# Swapping side chains on a minibinder for a Streptomyces DUF317 protein

The target is a DUF317 domain-containing protein from Streptomyces.

Target sequence: MTVWWPLPKGLDAVLLPAGEWWDAVRVPAYLGEGVLTRLGSASGAVIRDPYGSRLYWLVEPESAQGWSFCEFAAVQVLGEASWVTVPPSSRLHPPGPHWAVPCTPAGSLTPTAALHAALHATITQNLGPRPRPAPPQQAAPSQTAPTQAAPSQERG

Starting binder, the first template: SGLDVRVAAGEEGAIRELARIIVADYRAHRIRVDEDELFREIKRQAKKIRKRMPGYSLREQFEALLDFMYDNGVFPSEQLYLDFRAVLAQ

The predicted pose of the binder on its target:
Amino acid sequence: MTVWWPLPKGLDAVLLPAGEWWDAVRVPAYLGEGVLTRLGSASGAVIRDPYGSRLYWLVEPESAQGWSFCEFAAVQVLGEASWVTVPPSSRLHPPGPHWAVPCTPAGSLTPTAALHAALHATITQNLGPRPRPAPPQQAAPSQTAPTQAAPSQERG
Amino acid sequence: SGLDVRVAAGEEGAIRELARIIVADYRAHRIRVDEDELFREIKRQAKKIRKRMPGYSLREQFEALLDFMYDNGVFPSEQLYLDFRAVLAQ
Repeated sequence: MTVWWPLPKGLDAVLLPAGEWWDAVRVPAYLGEGVLTRLGSASGAVIRDPYGSRLYWLVEPESAQGWSFCEFAAVQVLGEASWVTVPPSSRLHPPGPHWAVPCTPAGSLTPTAALHAALHATITQNLGPRPRPAPPQQAAPSQTAPTQAAPSQERG
Repeated sequence: SGLDVRVAAGEEGAIRELARIIVADYRAHRIRVDEDELFREIKRQAKKIRKRMPGYSLREQFEALLDFMYDNGVFPSEQLYLDFRAVLAQ
């Protein structure tokens, strides 16, 4: 399959810069799976990273600039200066990064307005209708988990 | 020695060395990356940080660079990021 950007075709993933061919919208998996269901066939290509528990939508460069979602939703637009590990086109299943929605010759990108609407609806359903400020000390730890400020990570 | 401060200061050899370390770690995880492209990105970001943080030490500037790179998808593993953070805590 040939697409208009350097989609990896071998066995290895490639770390590619965002901003040139596409931007990526990074969504935590629990929200992103709902977004994926809500978009259905309107979705372009989606990378699932089970290690980081994140989904990545490819969108037109600079088209998601200025999006404003609740900070607790942890939605991040990855453009210039960001990088994305892109799985090879043949990788459709775990382990590791893989395509939740594969690229097609006609379309790798999700329409940005459709993605925004699906994100907004999914976030509202899961976190409420109002934006919420980030807590002062975040990824609030439990008594049984290590304390960490946001962005939070489990110790390896 | 002193890779952190040399990178923050914009030393091209140090930035190249950091890029090579990152590329080697990615390769160990079967992820390919263009070393020259990564080198140019790190150099660009280090320069931006120097301009934004003129009153900060080079170690503080490197810490900002490290956090920016991690937040923006450059490190192949949390462990490599934590290794660099541990160096800064010394």

Every structure and every verdict on binding below is computed; none comes from a laboratory measurement.

## 1. Leu38Gly/Glu78Asp

Is the Leu38Gly/Glu78Asp variant worth pursuing for binding?

No, it is predicted to bind far worse, and the template stays as it is. Leu38, on the binder's helix 3, lightly touches the target's Trp83, and Gly38 has no side chain to do so. Residue 78, on helix 5, has no steady contact before or after. The binder also shifts, and its Val74 loses its packing on Trp83. Glycine's flexibility may loosen helix 3, though the pair is tested only together.

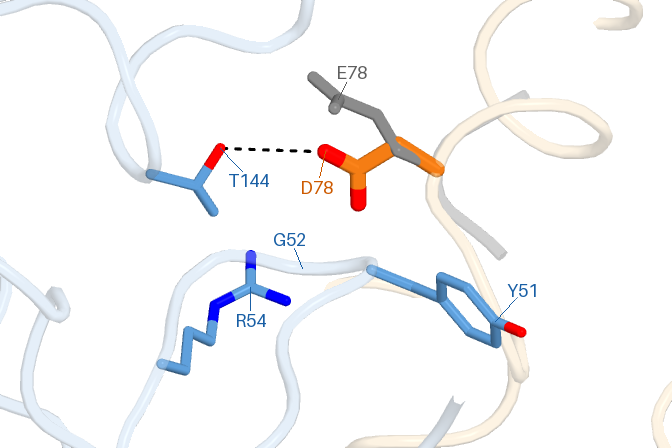
Close-up of Glu78Asp, old side chain gray, new one orange and target residues Tyr51, Gly52, Arg54 and Thr144 blue, with the old binder laid onto the new pose. These views use one predicted model apiece and draw its polar contacts as dashes; some don't hold up in repeat predictions, and the text doesn't count them.

## 2. Arg32Tyr/Leu38Val

What happens to affinity for the target when Arg32Tyr/Leu38Val is introduced into the binder?

Predicted affinity falls a long way, so neither mutation is kept. Arg32 sits in the binder loop that runs along the target's residues 12 to 15. Tyr32 keeps the backbone hydrogen bonds with Ala13 and Leu15 and the packing on Val14, but loses Asp12. Val38, on helix 3, no longer reaches Trp83. A likely factor is the loss of arginine's positive charge beside the acidic Asp12.

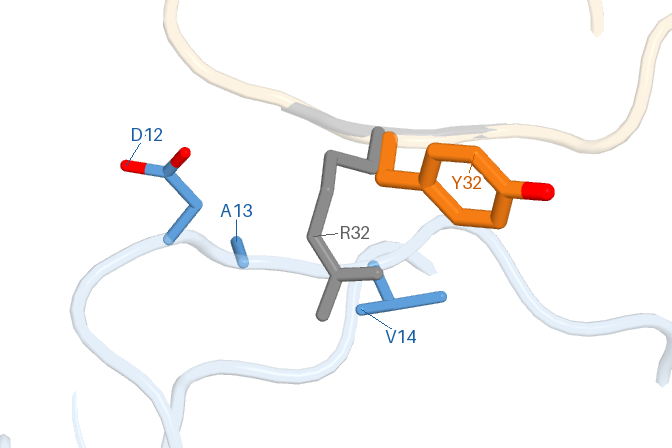
Close-up of Arg32Tyr with target residues Asp12, Ala13 and Val14.

## 3. Glu41Asn/Asn72His

Does Glu41Asn/Asn72His make this binder a weaker binder of the target?

Yes, weaker by prediction, and the template is unchanged. Glu41, on helix 3, packs on the target's Ala81 and Trp83; Asn41 gives up Ala81 but gains a hydrogen bond to Trp83. On helix 4, His72 keeps everything Asn72 has: a hydrogen bond to Ser82, packing on it, and backbone hydrogen bonding with Trp83. The binder's Leu38 even gains packing on Trp83. These contacts do not explain the drop.

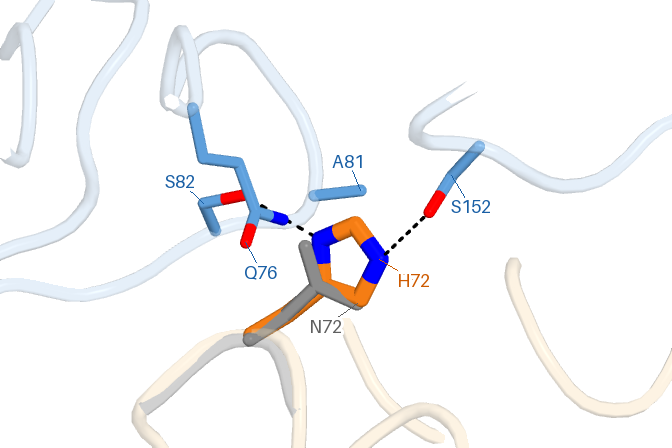
Close-up of Asn72His with target residues Gln76, Ala81, Ser82 and Ser152, the old binder laid onto the new pose.

## 4. Val33Phe/Gln45Leu

Should I expect Val33Phe/Gln45Leu to leave binding to the target intact, or change it?

Change it, much for the worse, according to the prediction; the template stands. Val33, in the binder's 30–33 loop, packs on the target's Leu15, while Gln45, on helix 3, only grazes Ala81. With both replaced, no reliable placement on the target emerges, so there are no new contacts to read. Phenylalanine is much bulkier than valine and may not fit against Leu15, but Gln45Leu could also contribute.

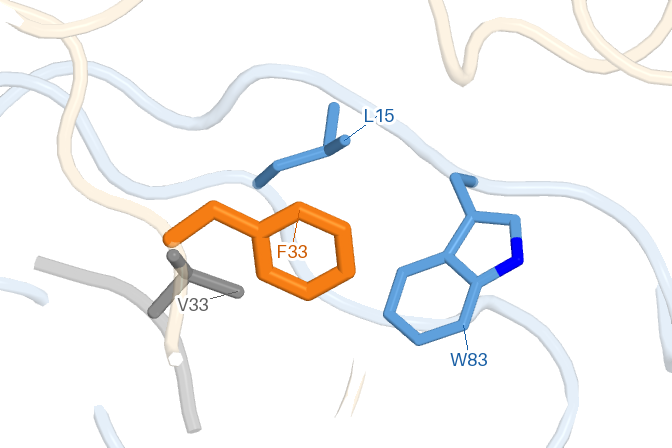
Close-up of Val33Phe with target residues Leu15 and Trp83.

## 5. Asn72His/Leu80Ala

Is the Asn72His/Leu80Ala variant worth pursuing for binding?

Yes, it is predicted to bind better, and both mutations enter the template. His72, on helix 4, keeps its packing on the target's Ser82 and its backbone hydrogen bonding with Trp83, but loses Asn72's side-chain hydrogen bond to Ser82. Residue 80, on helix 5, has no steady contact with the target either way. The binder shifts slightly in its seat, yet the listed contacts do not account for the gain.

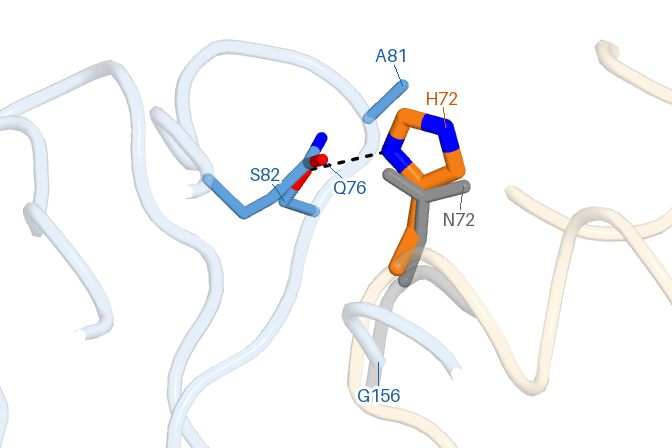
Close-up of Asn72His with target residues Gln76, Ala81, Ser82 and Gly156.

## 6. Ile31Arg/Glu41Leu

What happens to affinity for the target when Ile31Arg/Glu41Leu is introduced into the binder?

Predicted affinity falls steeply, and the template keeps Ile31 and Glu41. Ile31, in the binder's loop, packs on the target's Ala13, Val14 and Thr85; Glu41, on helix 3, packs on Ala81 and Trp83. The variant has no trustworthy placement, so what replaces those contacts is unknown. A long, charged arginine is probably a poor substitute for isoleucine in this mostly nonpolar spot.

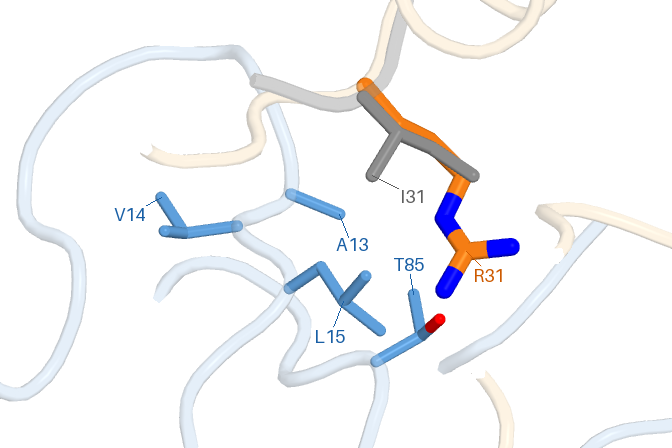
Close-up of Ile31Arg with target residues Ala13, Val14, Leu15 and Thr85, the variant laid onto the earlier design's pose.

## 7. Ile31His/Glu37Ala

Does Ile31His/Glu37Ala make this binder a weaker binder of the target?

Yes, far weaker in the prediction, and the template does not change. His31 holds on to the target's Ala13 but loses Val14 and Thr85. Ala37, on helix 3, drops Glu37's packing on Pro17 and only skims Trp83. The binder shifts: its Arg30 loses the backbone hydrogen bonding with Ala13, while its Tyr26 gains a hydrogen bond to Thr85. Histidine is more polar than isoleucine, which may suit this spot less well.

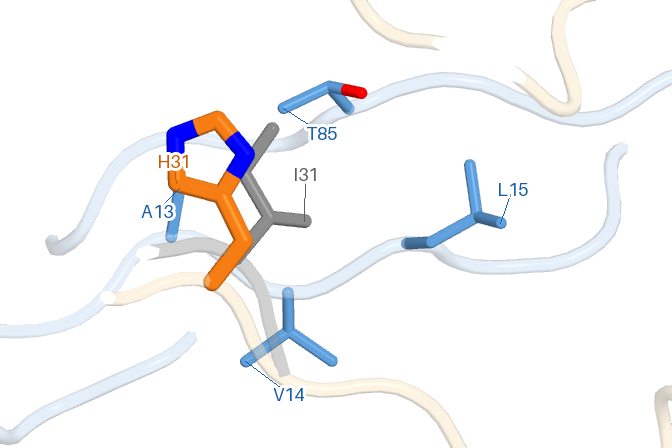
Close-up of Ile31His with target residues Ala13, Val14, Leu15 and Thr85.

## 8. Tyr26Glu/Tyr70His

Should I expect Tyr26Glu/Tyr70His to leave binding to the target intact, or change it?

Change it, and greatly for the worse, in the prediction; both tyrosines stay. Tyr26, on helix 2, packs on the target's Leu15, and Tyr70, on helix 4, just brushes Gly156. The variant cannot be placed with confidence, so its contacts remain unknown. A negative charge facing the greasy Leu15 is a plausible problem, though Tyr70His is not tested apart from it.

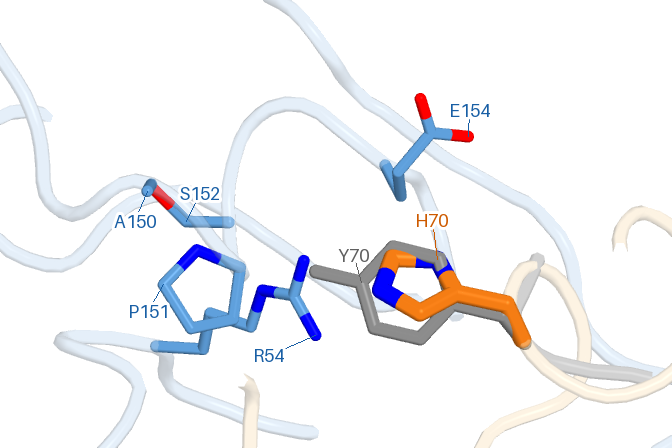
Close-up of Tyr70His with target residues Arg54, Ala150, Pro151, Ser152 and Glu154, the variant laid onto the earlier design's pose.

## 9. Arg30Thr/Asp71Leu

Is the Arg30Thr/Asp71Leu variant worth pursuing for binding?

Not for binding; the prediction is about the same, and the template is kept. Arg30, in the binder's loop, forms a salt bridge with the target's Asp12 and backbone hydrogen bonding with Ala13. Thr30 only grazes both. On helix 4, Asp71 lightly touches several target residues, whereas Leu71 makes hydrogen bonds to Arg26 and Gln76 through its backbone. Those new bonds may offset the lost salt bridge.

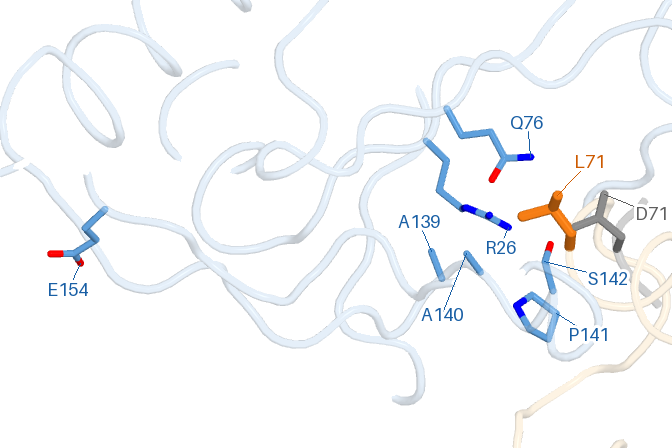
Close-up of Asp71Leu with target residues Arg26, Gln76, Ala139, Ala140, Pro141, Ser142 and Glu154.

## 10. Tyr26Phe/Gly73His

What happens to affinity for the target when Tyr26Phe/Gly73His is introduced into the binder?

Predicted affinity drops sharply, leaving the template as before. Phe26 packs on the target's Leu15 just as Tyr26 does. Gly73, in the loop after helix 4, barely meets Leu15 and Trp83; His73 instead hydrogen-bonds to Arg26 and packs on Leu78. The binder moves as well. A side chain where glycine has none may crowd this loop, so new contacts need not mean a better fit.

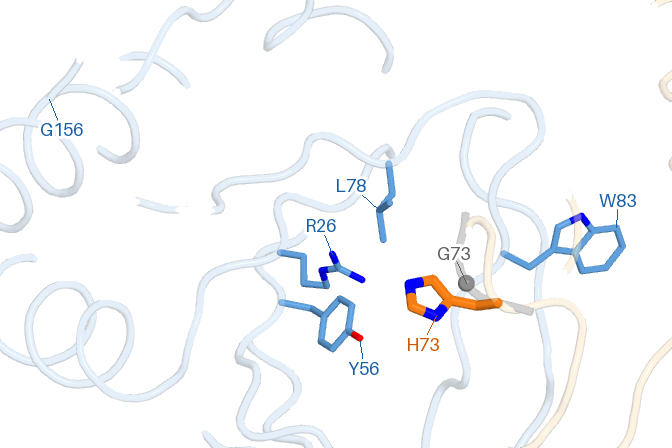
Close-up of Gly73His with target residues Arg26, Tyr56, Leu78, Trp83 and Gly156.

## 11. Glu37Ala/His72Asn

Does Glu37Ala/His72Asn make this binder a weaker binder of the target?

No, predicted binding is about the same, and the template keeps Glu37 and His72. Ala37 gives up packing on the target's Pro17 and most of its contact with Trp83. Asn72 restores the hydrogen bond to Ser82 while keeping the packing there and the backbone hydrogen bonding with Trp83. The loss at one position may balance the gain at the other.

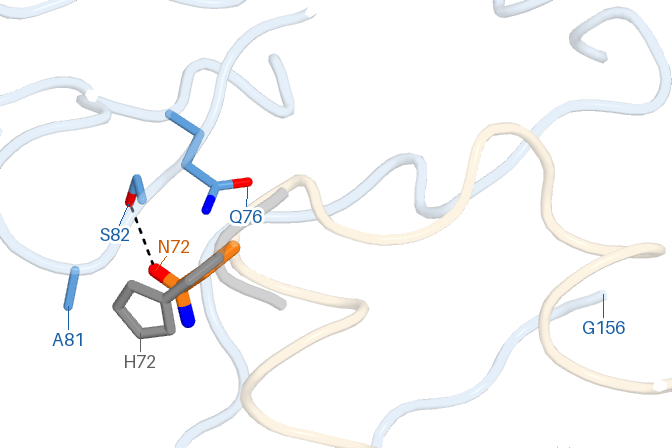
Close-up of His72Asn with target residues Gln76, Ala81, Ser82 and Gly156.

## 12. Glu41Leu/Glu78Asp

Should I expect Glu41Leu/Glu78Asp to leave binding to the target intact, or change it?

Change it, strongly for the worse, by prediction; the template holds. Leu41 packs on the target's Ala81 and Trp83, exactly as Glu41 does. On helix 5, Glu78 lightly touches Pro151, while Asp78 packs on Glu154 after the binder shifts. Two acidic side chains side by side may repel each other, but the share of each mutation is unknown.

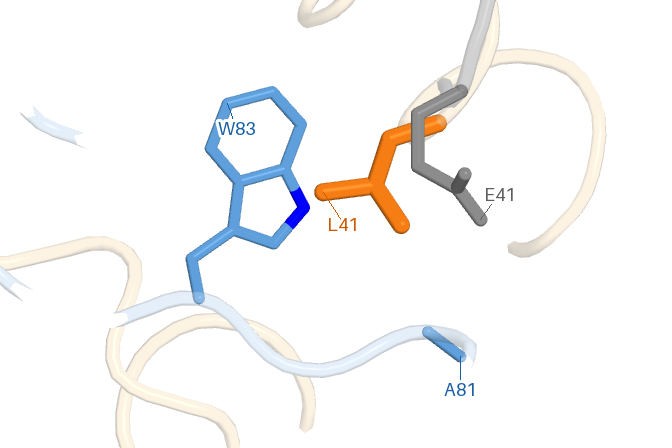
Close-up of Glu41Leu with target residues Ala81 and Trp83.

## 13. His72Leu/Ser77Asn

Is the His72Leu/Ser77Asn variant worth pursuing for binding?

No, it is predicted to bind far worse, and His72 and Ser77 remain. Leu72 keeps the packing on the target's Ser82 and the backbone hydrogen bonding with Trp83, and adds Ala81. Asn77, in the loop before helix 5, newly packs on Tyr51. Elsewhere, the binder's Ile31 loses Val14 and its Phe68 loses Ala81. Leucine offers the polar Ser82 no polar partner, which may count against it.

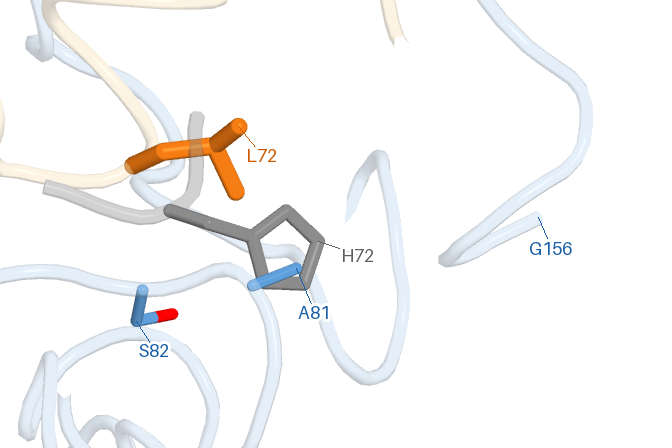
Close-up of His72Leu with target residues Ala81, Ser82 and Gly156.

## 14. Glu41Ser/Glu78Ile

What happens to affinity for the target when Glu41Ser/Glu78Ile is introduced into the binder?

Predicted affinity holds about steady, so the template is not replaced. Ser41 loses the target's Ala81 but still packs on Trp83 and gains a hydrogen bond to it. Ile78 loses only a faint touch on Pro151. The new hydrogen bond may make up for the smaller packing surface.

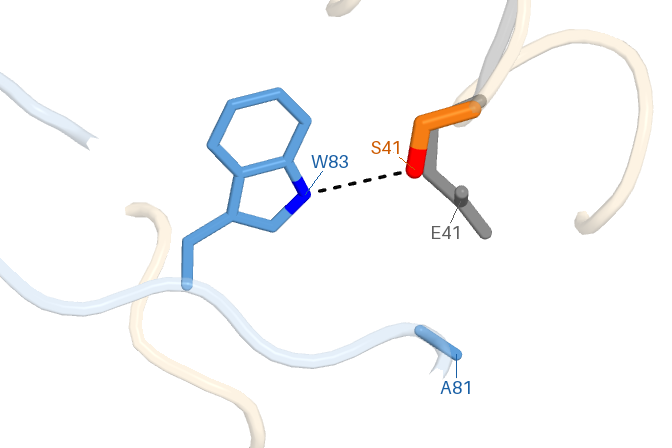
Close-up of Glu41Ser with target residues Ala81 and Trp83.

## 15. Glu37Ala/Glu41Ser

Does Glu37Ala/Glu41Ser make this binder a weaker binder of the target?

No, a stronger one by prediction, and both mutations join the template. Ala37 loses the target's Pro17 and barely meets Trp83. Ser41 exchanges packing on Ala81 for a hydrogen bond to Trp83, which it still packs on. Helix 3 sheds two negative charges, and in the starting design Glu37 lies near the target's own Glu20, so reduced repulsion may help.

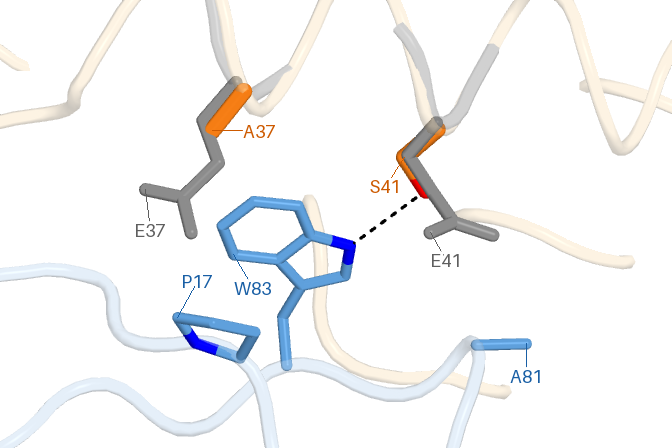
Close-up of Glu37Ala and Glu41Ser with target residues Pro17, Ala81 and Trp83.

## 16. Ile31Ser/Ser41Leu

Should I expect Ile31Ser/Ser41Leu to leave binding to the target intact, or change it?

Change it, far for the worse, the prediction says; the template stays put. Ile31 now packs on the target's Ala13, Val14, Leu15 and Thr85, and Ser41 hydrogen-bonds to Trp83. The variant yields no dependable placement. Serine may be too small to fill isoleucine's place, and Leu41 cannot make the side-chain hydrogen bond; the two effects cannot be separated.

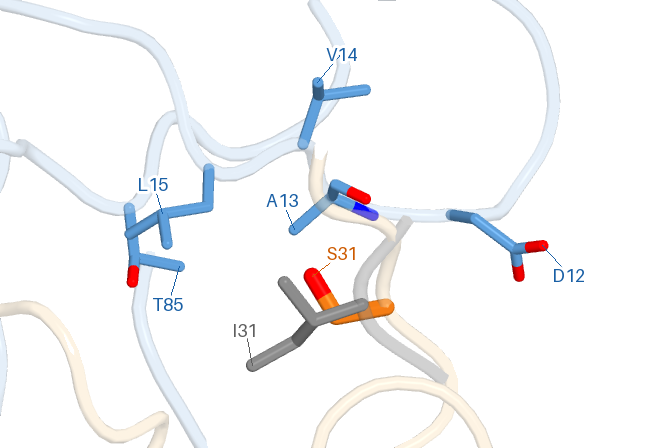
Close-up of Ile31Ser with target residues Asp12, Ala13, Val14, Leu15 and Thr85, the variant laid onto the earlier design's pose.

## 17. Ile31Met/Arg32Trp

Is the Ile31Met/Arg32Trp variant worth pursuing for binding?

No, it is predicted to bind worse, and the template is retained. Met31 packs only on the target's Thr85, losing Ala13, Val14 and Leu15. Trp32 packs on Asp12, hydrogen-bonds to it and keeps the backbone hydrogen bonds with Ala13 and Leu15, but loses Val14. The binder's His72 gains a hydrogen bond to Ser82. The narrower contact of Met31 may outweigh these gains.

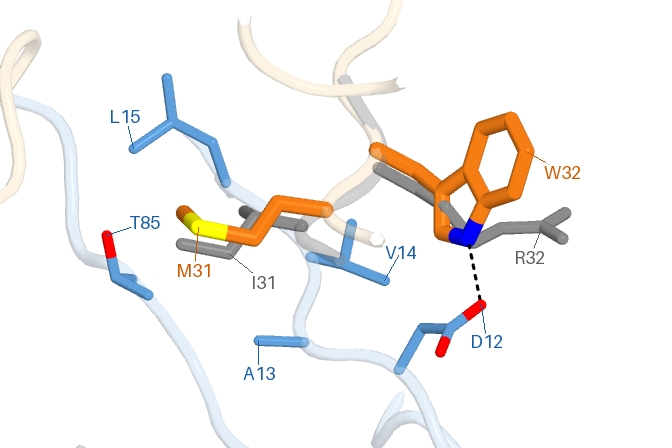
Close-up of Ile31Met and Arg32Trp with target residues Asp12, Ala13, Val14, Leu15 and Thr85.

## 18. Tyr26Asn/Ile31Thr

What happens to affinity for the target when Tyr26Asn/Ile31Thr is introduced into the binder?

Predicted affinity rises, and both mutations are carried into the template. Asn26 barely touches the target's Leu15, where Tyr26 packs. Thr31 keeps Ala13, Val14 and Leu15 but releases Thr85. As the binder shifts, its Pro76 packs on Thr85 and its Ser77 on Tyr51. Threonine is branched like isoleucine but smaller, which may let it stay in place while the neighbors settle.

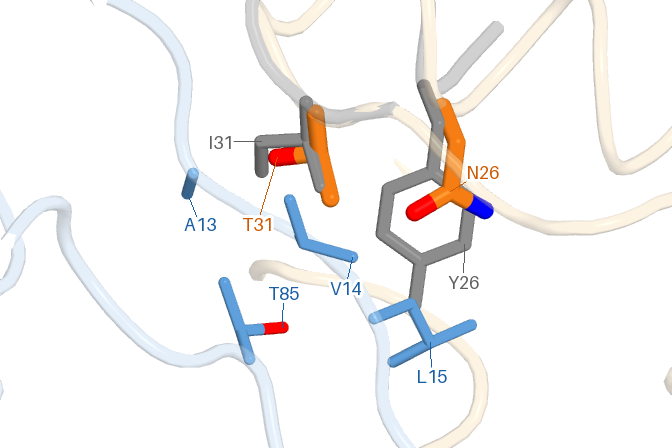
Close-up of Tyr26Asn and Ile31Thr with target residues Ala13, Val14, Leu15 and Thr85.

## Which design comes out best?

The last template does, and it is predicted to bind far better than the starting design. It carries Tyr26Asn, Ile31Thr, Glu37Ala, Glu41Ser, Asn72His and Leu80Ala.

Final binder: SGLDVRVAAGEEGAIRELARIIVADNRAHRTRVDEDALFRSIKRQAKKIRKRMPGYSLREQFEALLDFMYDHGVFPSEQAYLDFRAVLAQ

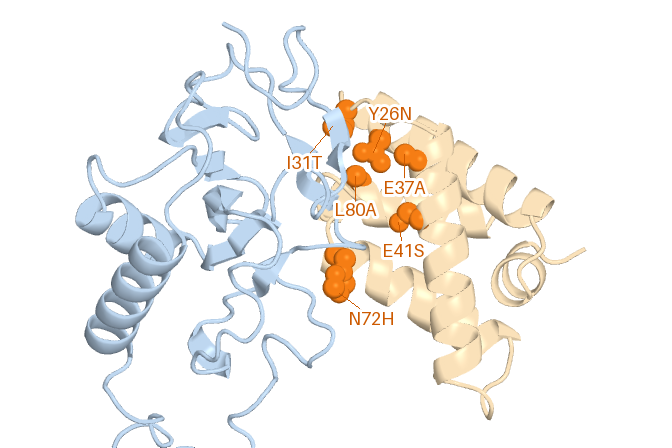
The whole final complex, target pale blue and binder pale orange, with the side chains that differ from the start as orange spheres.

## What does this target want from a binder?

The predictions favor a binder loop, residues 30 to 33, lying along the target's residues 12 to 15 with backbone hydrogen bonds to Ala13 and Leu15. Position 31 favors a compact, branched side chain: isoleucine serves and threonine appears in the best design, while arginine, histidine, serine and methionine all sit in losing pairs. Position 32 favors arginine, whose charge suits Asp12; tyrosine and tryptophan both come with losses. Val33 is best left alone, since its one replacement, phenylalanine, fails alongside Gln45Leu.

The second anchor is the target's stretch from Ala81 to Thr85. Position 41 favors small, polar serine beside Trp83, and every pair that puts leucine there does far worse. Leu38 is worth keeping for Trp83. Position 72 tolerates histidine or asparagine near Ser82, but leucine comes with a large loss. Gly73 is safer without a side chain.

Position 26 can give up its tyrosine, at least alongside Ile31Thr, though glutamate there is in a failing pair. Alanine at 37 gives mixed results that depend on its partner. Because the mutations come in pairs, these remain leanings, not proofs. The broader caution is that extra contacts alone do not predict a better binder here.